# Designing a minibinder for an Enterococcaceae polyketide cyclase

The target is a polyketide cyclase from Enterococcaceae.

Target sequence: MKRVSKIEWEMGSNIKKVWETVTNLDDCDWRSDLSKIEKINEQKFIEHFKSGGQTTFVITDKEFCKKYCFDMENKFFIGTWTGIFIKLDTQKTKLIFSEELNIKNPFIWALSFLVMNLKRIQKEYMQDLERKLSHD

Starting minibinder: SKASPKQKRLVATMLAFVARFKAIRPELVPDLSEEEAEEQEEEVEEAEEKLEKAADSGDEDDYEEAVRVFRRVFGKILGEVR

Predicted starting complex, target first:
């Protein structure tokens, strides 16, 4: 059973700066939802959330300043995250971020609507990113 | 201030999900250690207590707290997304 969410955001920052910030696994302090990122290898990492939860990510596409994709997985779901980066101007970047979750258990699928507001999560991510880029 | 009708429906729904989760938890999360199971049970009970307090008080602040705690506890259980 699927859940899908897509957000578009215009960032007032240079595309190379946006790309570097989004893809930097060594600096997660700008993320309000994370306690740390644990690197396993060049393609695999674990995000540890402040709630105590964690999710495993495997990078499936990394095209400089164009496309960043990964799969995500835990006990209850598998998912795909896709990030598209578009240069609008020297100091303007359009972001198109989407995610799809596949949840087998119907009770967990229903429960996930009470727990995971995907659009709110996407908005908070963009607000954190915007805050970080405004200080850089 | 008083909780809205929407907040009251949300908390009532969350209470129903907590009751169901507790009933089927062994099938949903079978591989917990004794320590992990005890911790999860304590966290789920905390969420339930906050939801029950909110339902009893009718206070908007209690409803907001209960919803926040529910999402934290079950977010940890279900895993979170980027």

Every structure and every effect on binding described here is a computer prediction, with nothing measured in the lab.

## The binder's tail

The first candidate, R82I, is predicted to diminish binding sharply. In the starting design, the binder's terminal arginine forms a salt bridge with target E47, hydrogen-bonds to the backbone of V22 and lies against F57, F70, W81 and Y125. Isoleucine gives all of this up and settles by target N74, F77 and M116. A short, uncharged side chain seems a poor substitute for one that combines a long greasy stem with a positive tip.

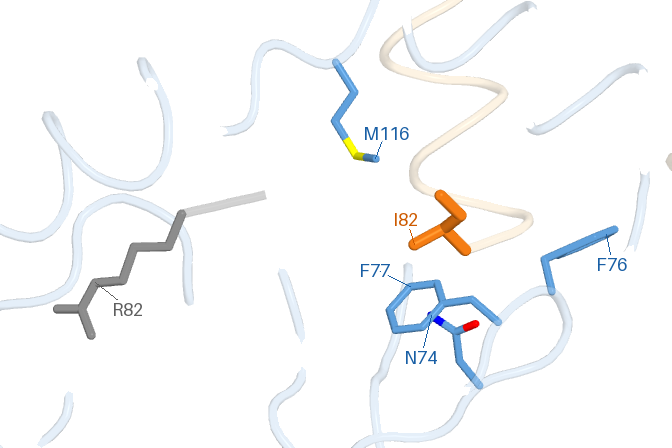
R82I near target N74, F77 and M116, with the old binder overlaid on the new pose; the old side chain is gray, the new one orange and the target's residues blue. Each close-up shows one of several predicted models, with close polar atoms joined by dashes; the text goes by what most predictions agree on, which may be fewer bonds.

Pairing R72Q with V81Y also gives a much poorer predicted binder. Binder position 72 loses its contact with target S51, while the tyrosine leaves valine's hydrophobic partners, target F77 and L101, for N74, K75 and F76. The ring may be too bulky for the original spot, though either swap could be responsible.

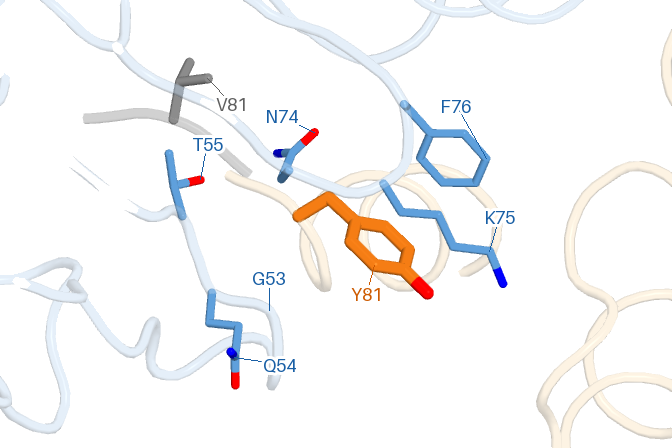
V81Y among target T55, N74, K75 and F76, with the old binder overlaid on the new pose.

## The helical face and the tail

With F17W, in the binder's first helix, the modelled interaction gets far weaker. Tryptophan meets the same target residues as phenylalanine: F107, A110, L111 and L114. Elsewhere, binder L78 slips away from target S112 and M116. The larger ring may disturb how the helices sit, but the contacts hardly explain so large a drop.

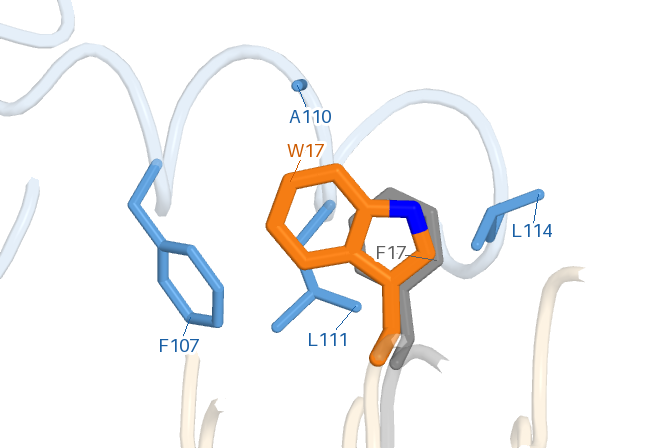
F17W against target F107, A110, L111 and L114.

G79A together with R82Y is predicted to impair binding severely. The binder can no longer be placed with confidence, so there are no new contacts to interpret. Losing the arginine's salt bridge could matter, as could stiffening the tail at a glycine that only grazed the target.

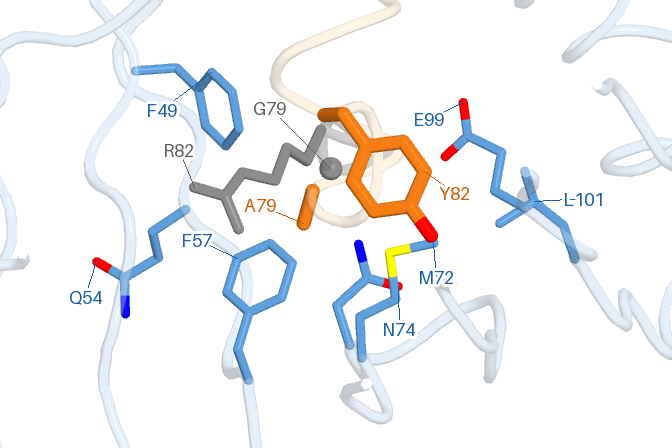
R82Y and G79A near target F49, Q54, F57 and N74, with the variant overlaid on the earlier design's pose.

L78M, at the end of the binder's third helix, leaves predicted binding about the same. Methionine keeps the backbone hydrogen bond to target N74 and the contacts with I108, L111, S112, V115 and M116, dropping only F76. One flexible hydrophobic side chain apparently stands in for another, and the starting design remains the running best.

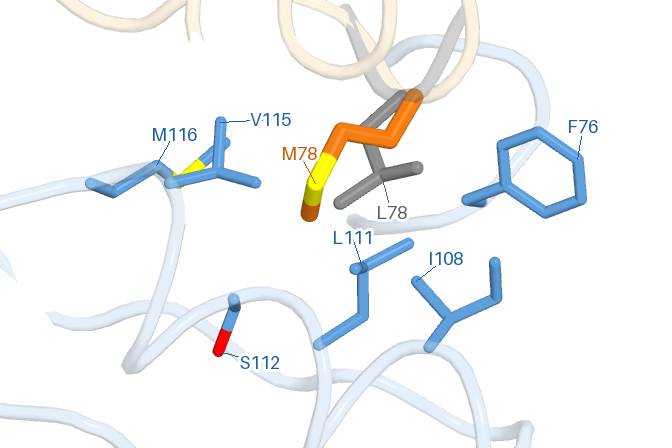
L78M beside target I108, L111, S112, V115 and M116.

The candidate carrying L28R and F74H is a far poorer predicted binder, and its position on the target is uncertain. In the running best, binder L28 rests against target F107 and I108, and binder F74 against L111. Both swaps put polar groups on a greasy surface, a plausible cost that cannot be divided between them here.

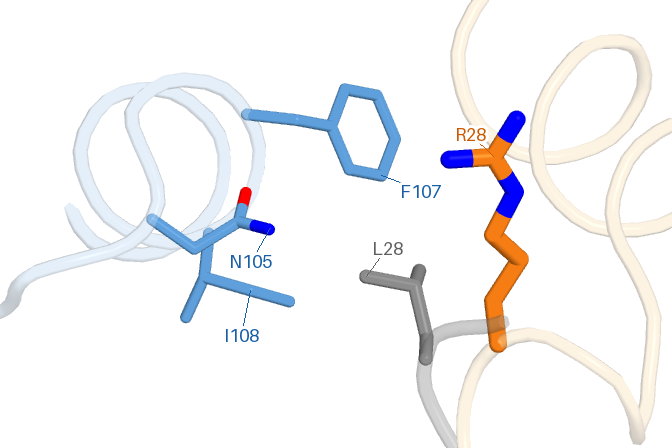
L28R near target N105, F107 and I108, with the variant overlaid on the earlier design's pose.

## The loops and the first helix

V29Q combined with V81P is predicted to boost binding. Binder position 29, in the loop after the first helix, shifts from target K75 to F76. Proline keeps valine's contacts with target F77 and L101 and adds M72, M116 and I121, although binder R82 loses its hydrogen bond to V22. The compact ring may fill this hydrophobic hollow while steadying the tail, but neither swap is tested alone. Both carry forward into the new running best.

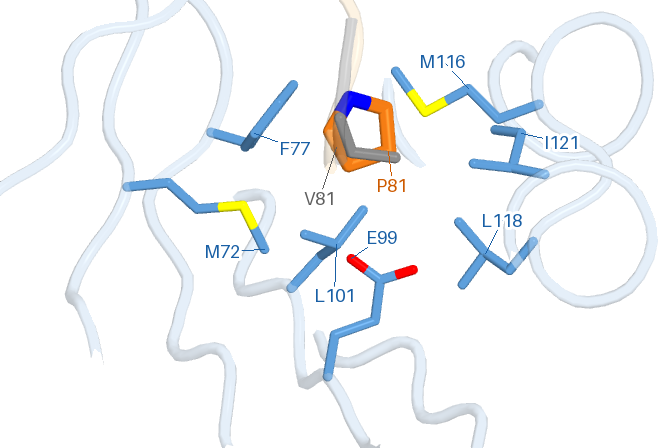
V81P among target M72, F77, L101, M116 and I121.

Adding A16R and R20T makes little difference to the modelled interaction, and neither is kept. Binder position 16 has no lasting contact with the target as either residue. At position 20, threonine touches target F107 just as arginine does, suggesting that this contact needs no charge.

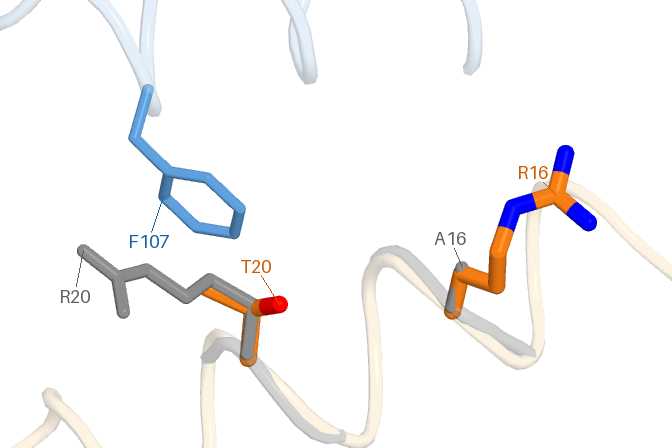
R20T and A16R, shown with target F107.

## The tail's tip and the first helix

R82D is predicted to impair binding. Aspartate gains a salt bridge with target R31, whose positive charge sat uncomfortably near the arginine. However, it now lies close to the negative D33 and E47, and it loses target F70 and W81. The new charge pairing apparently cannot pay for the repulsion and the shorter reach.

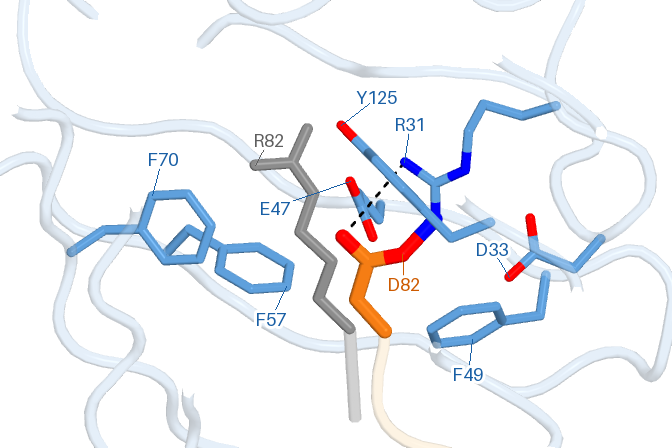
R82D near target R31, D33, E47 and F57.

The modelled interaction gets much weaker with T13V and L28R. The valine only brushes target L114, which threonine contacted properly. Binder L28 had been nestled against target F76, F107 and I108, whereas arginine just skims N105 and I108. Lost hydrophobic contact is a likely cause, though this pair alone cannot show which swap matters.

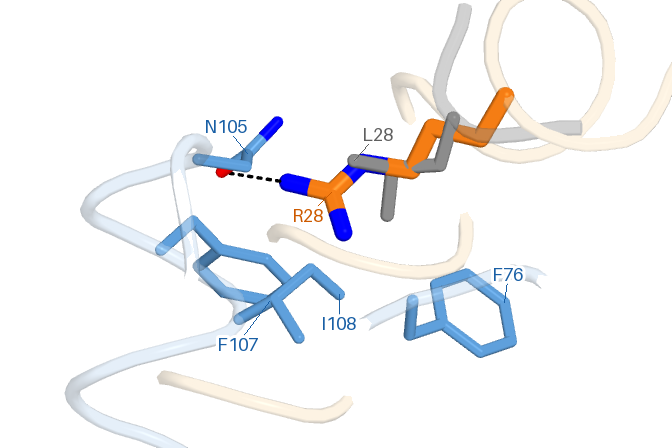
L28R near target F76, N105, F107 and I108.

I24L with R82Y yields a poorer predicted binder. Leucine preserves the contact with target F107, but tyrosine abandons E47 and the aromatic cluster for I121. Binder E80 also loses its contact with target F49 and its backbone hydrogen bond to T55. The rearranged tail is the likelier culprit, although I24L may contribute.

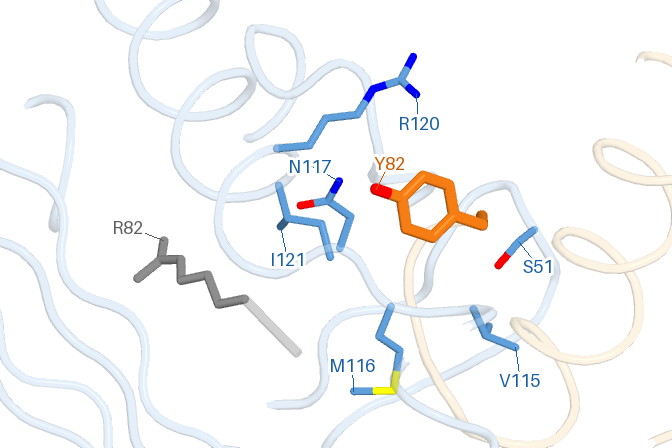
R82Y near target M116, R120 and I121, with the old binder overlaid on the new pose.

## The second helix

E43D has essentially no effect on predicted binding and is set aside. Neither acid makes a sustained contact with the target from this spot in the binder's second helix, so shortening the side chain has little to disturb.

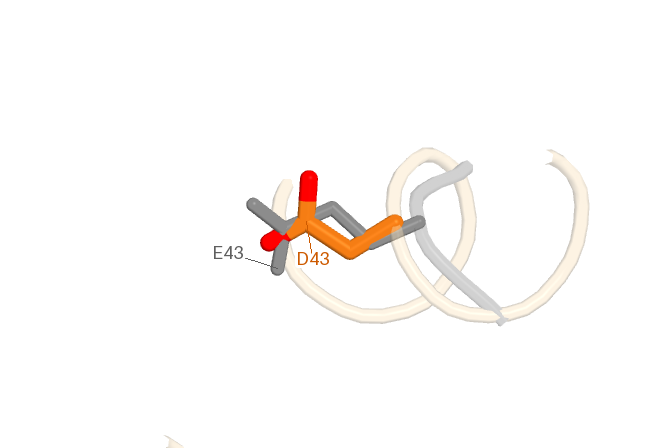
E43D, with no target residue close enough to be drawn.

## The aromatic cluster and the helical face

R82P is predicted to diminish binding. Proline keeps the contacts with target F57, F70 and W81 and adds M72, but it cannot form the salt bridge with E47. Since that bridge disappears in every replacement with a reliable pose, the arginine's charge probably matters alongside its hydrophobic contacts.

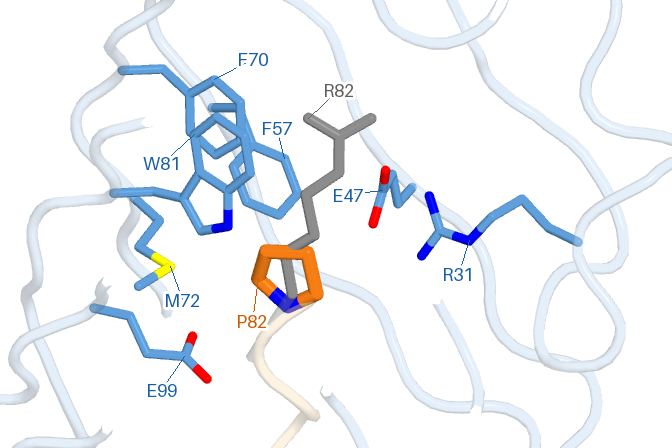
R82P near target E47, F57, F70, M72 and W81.

On its own, T13V leaves the modelled interaction roughly unchanged and is not adopted. Valine is similar in shape to threonine and likewise sits against target L114. This points to L28R as the main source of the large predicted loss when the two were combined.

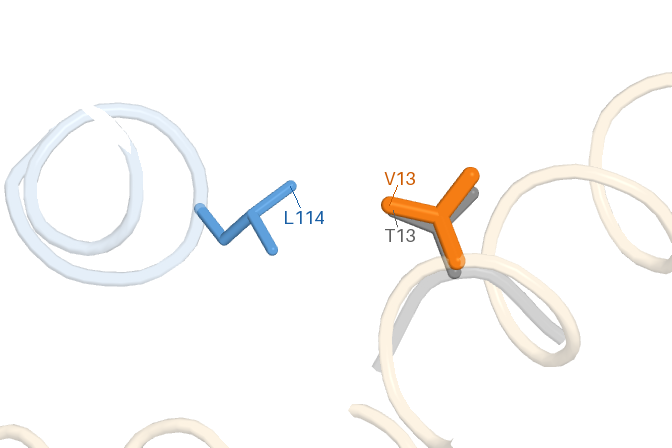
T13V beside target L114.

R20G plus L28F makes a poorer predicted binder. Glycine all but loses target F107, while phenylalanine keeps F76 but trades F107 and I108 for N105. Both swaps therefore retreat from target F107, and glycine may also loosen the binder's first helix. Their separate shares are unknown.

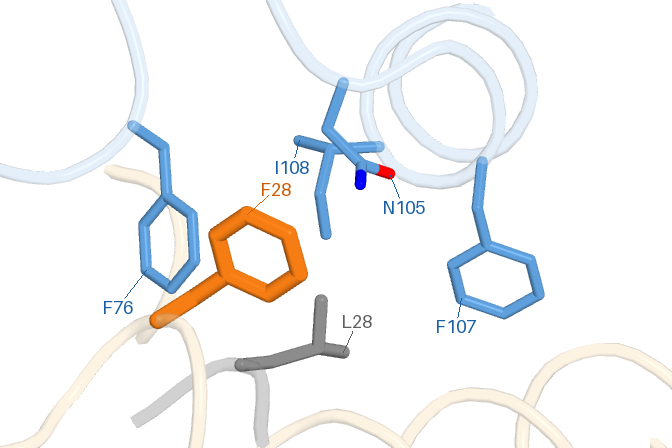
L28F near target F76, N105, F107 and I108.

## The third helix and the tail

Tried on the running best with Q29 and P81, L78M again produces no real change in predicted binding. Methionine holds the backbone hydrogen bond to target N74 and stays against L111, S112, V115 and M116, letting go of I108. Either hydrophobic residue seems adequate, and leucine stays.

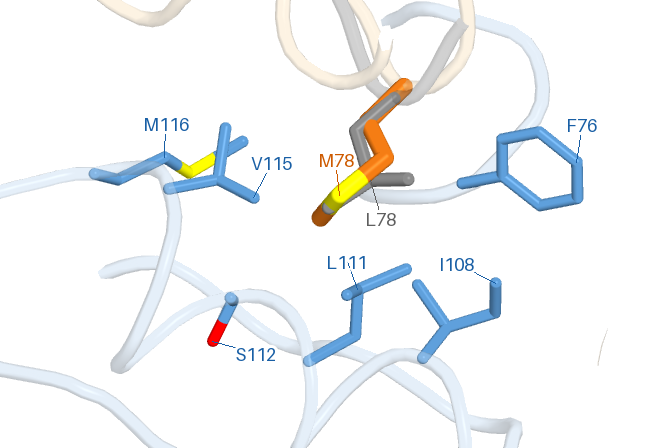
L78M among target L111, S112, V115 and M116.

Predicted binding also holds about steady with E80H, which is not carried forward. Histidine loses glutamate's hydrogen bond to target S51, keeps the F49 contact and the backbone hydrogen bond to T55, and reaches I121. The binder's negative charge here appears dispensable, perhaps because the main chain does much of the work.

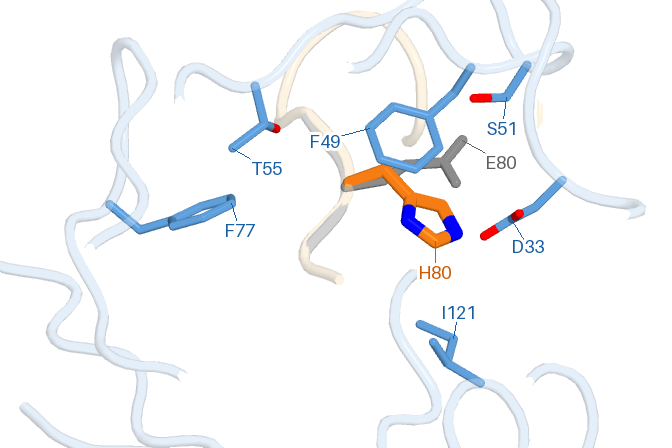
E80H near target F49, S51, T55 and I121.

G75A is predicted to improve binding and joins the running best. Glycine only grazes target V115, and alanine makes similarly faint contact with S51, G53 and V115, so the contacts offer little explanation. Alanine generally favors helices more than glycine does, and it may steady the binder's third helix just ahead of the tail.

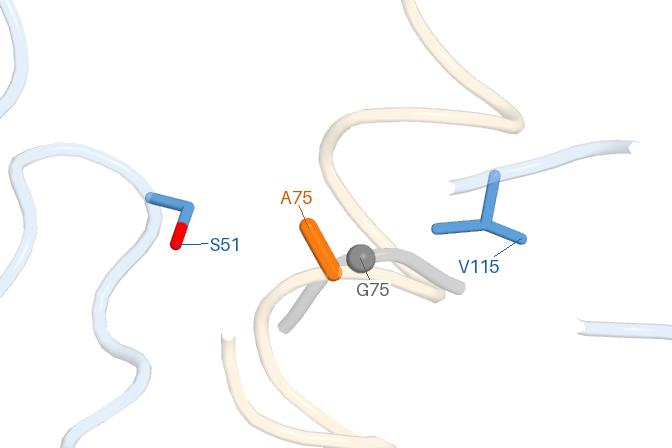
G75A near target S51 and V115.

## What this target wants

The best design overall carries V29Q, G75A and V81P. It is a far better predicted binder than the starting design, and its interface is modelled with confidence.

Final sequence: SKASPKQKRLVATMLAFVARFKAIRPELQPDLSEEEAEEQEEEVEEAEEKLEKAADSGDEDDYEEAVRVFRRVFAKILGEPR

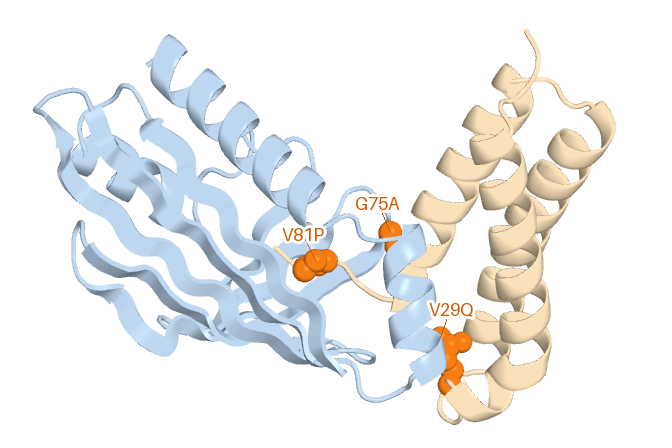
The final complex, with the target pale blue, the binder pale orange and the side chains that differ from the start as orange spheres.

The predictions favor a hydrophobic face against the target helix running from F107 to V115. Binder F17, F21, I24, L28, F70, F74 and L78 supply most of it. Phenylalanine is preferred to tryptophan at 17, leucine looks best among the residues tried at 28, and either leucine or methionine serves at 78. Alanine is favored over glycine at 75.

In the binder's tail, the predictions favor arginine at 82, paired with target E47 and lying against F57, F70 and W81. Compact proline suits the hydrophobic hollow at 81, though its benefit is seen only together with glutamine at 29. Backbone hydrogen bonds from binder 78 and 80 to target N74 and T55 appear to help hold the tail in place.

Binder positions 13, 16, 43 and 80 tolerate the swaps tried, and 20 accepts threonine alongside A16R. The modelled results argue against replacing R82, enlarging F17 or putting arginine at 28. On the weaker evidence of paired swaps, they also discourage tyrosine at 81, histidine at 74 and glycine at 20.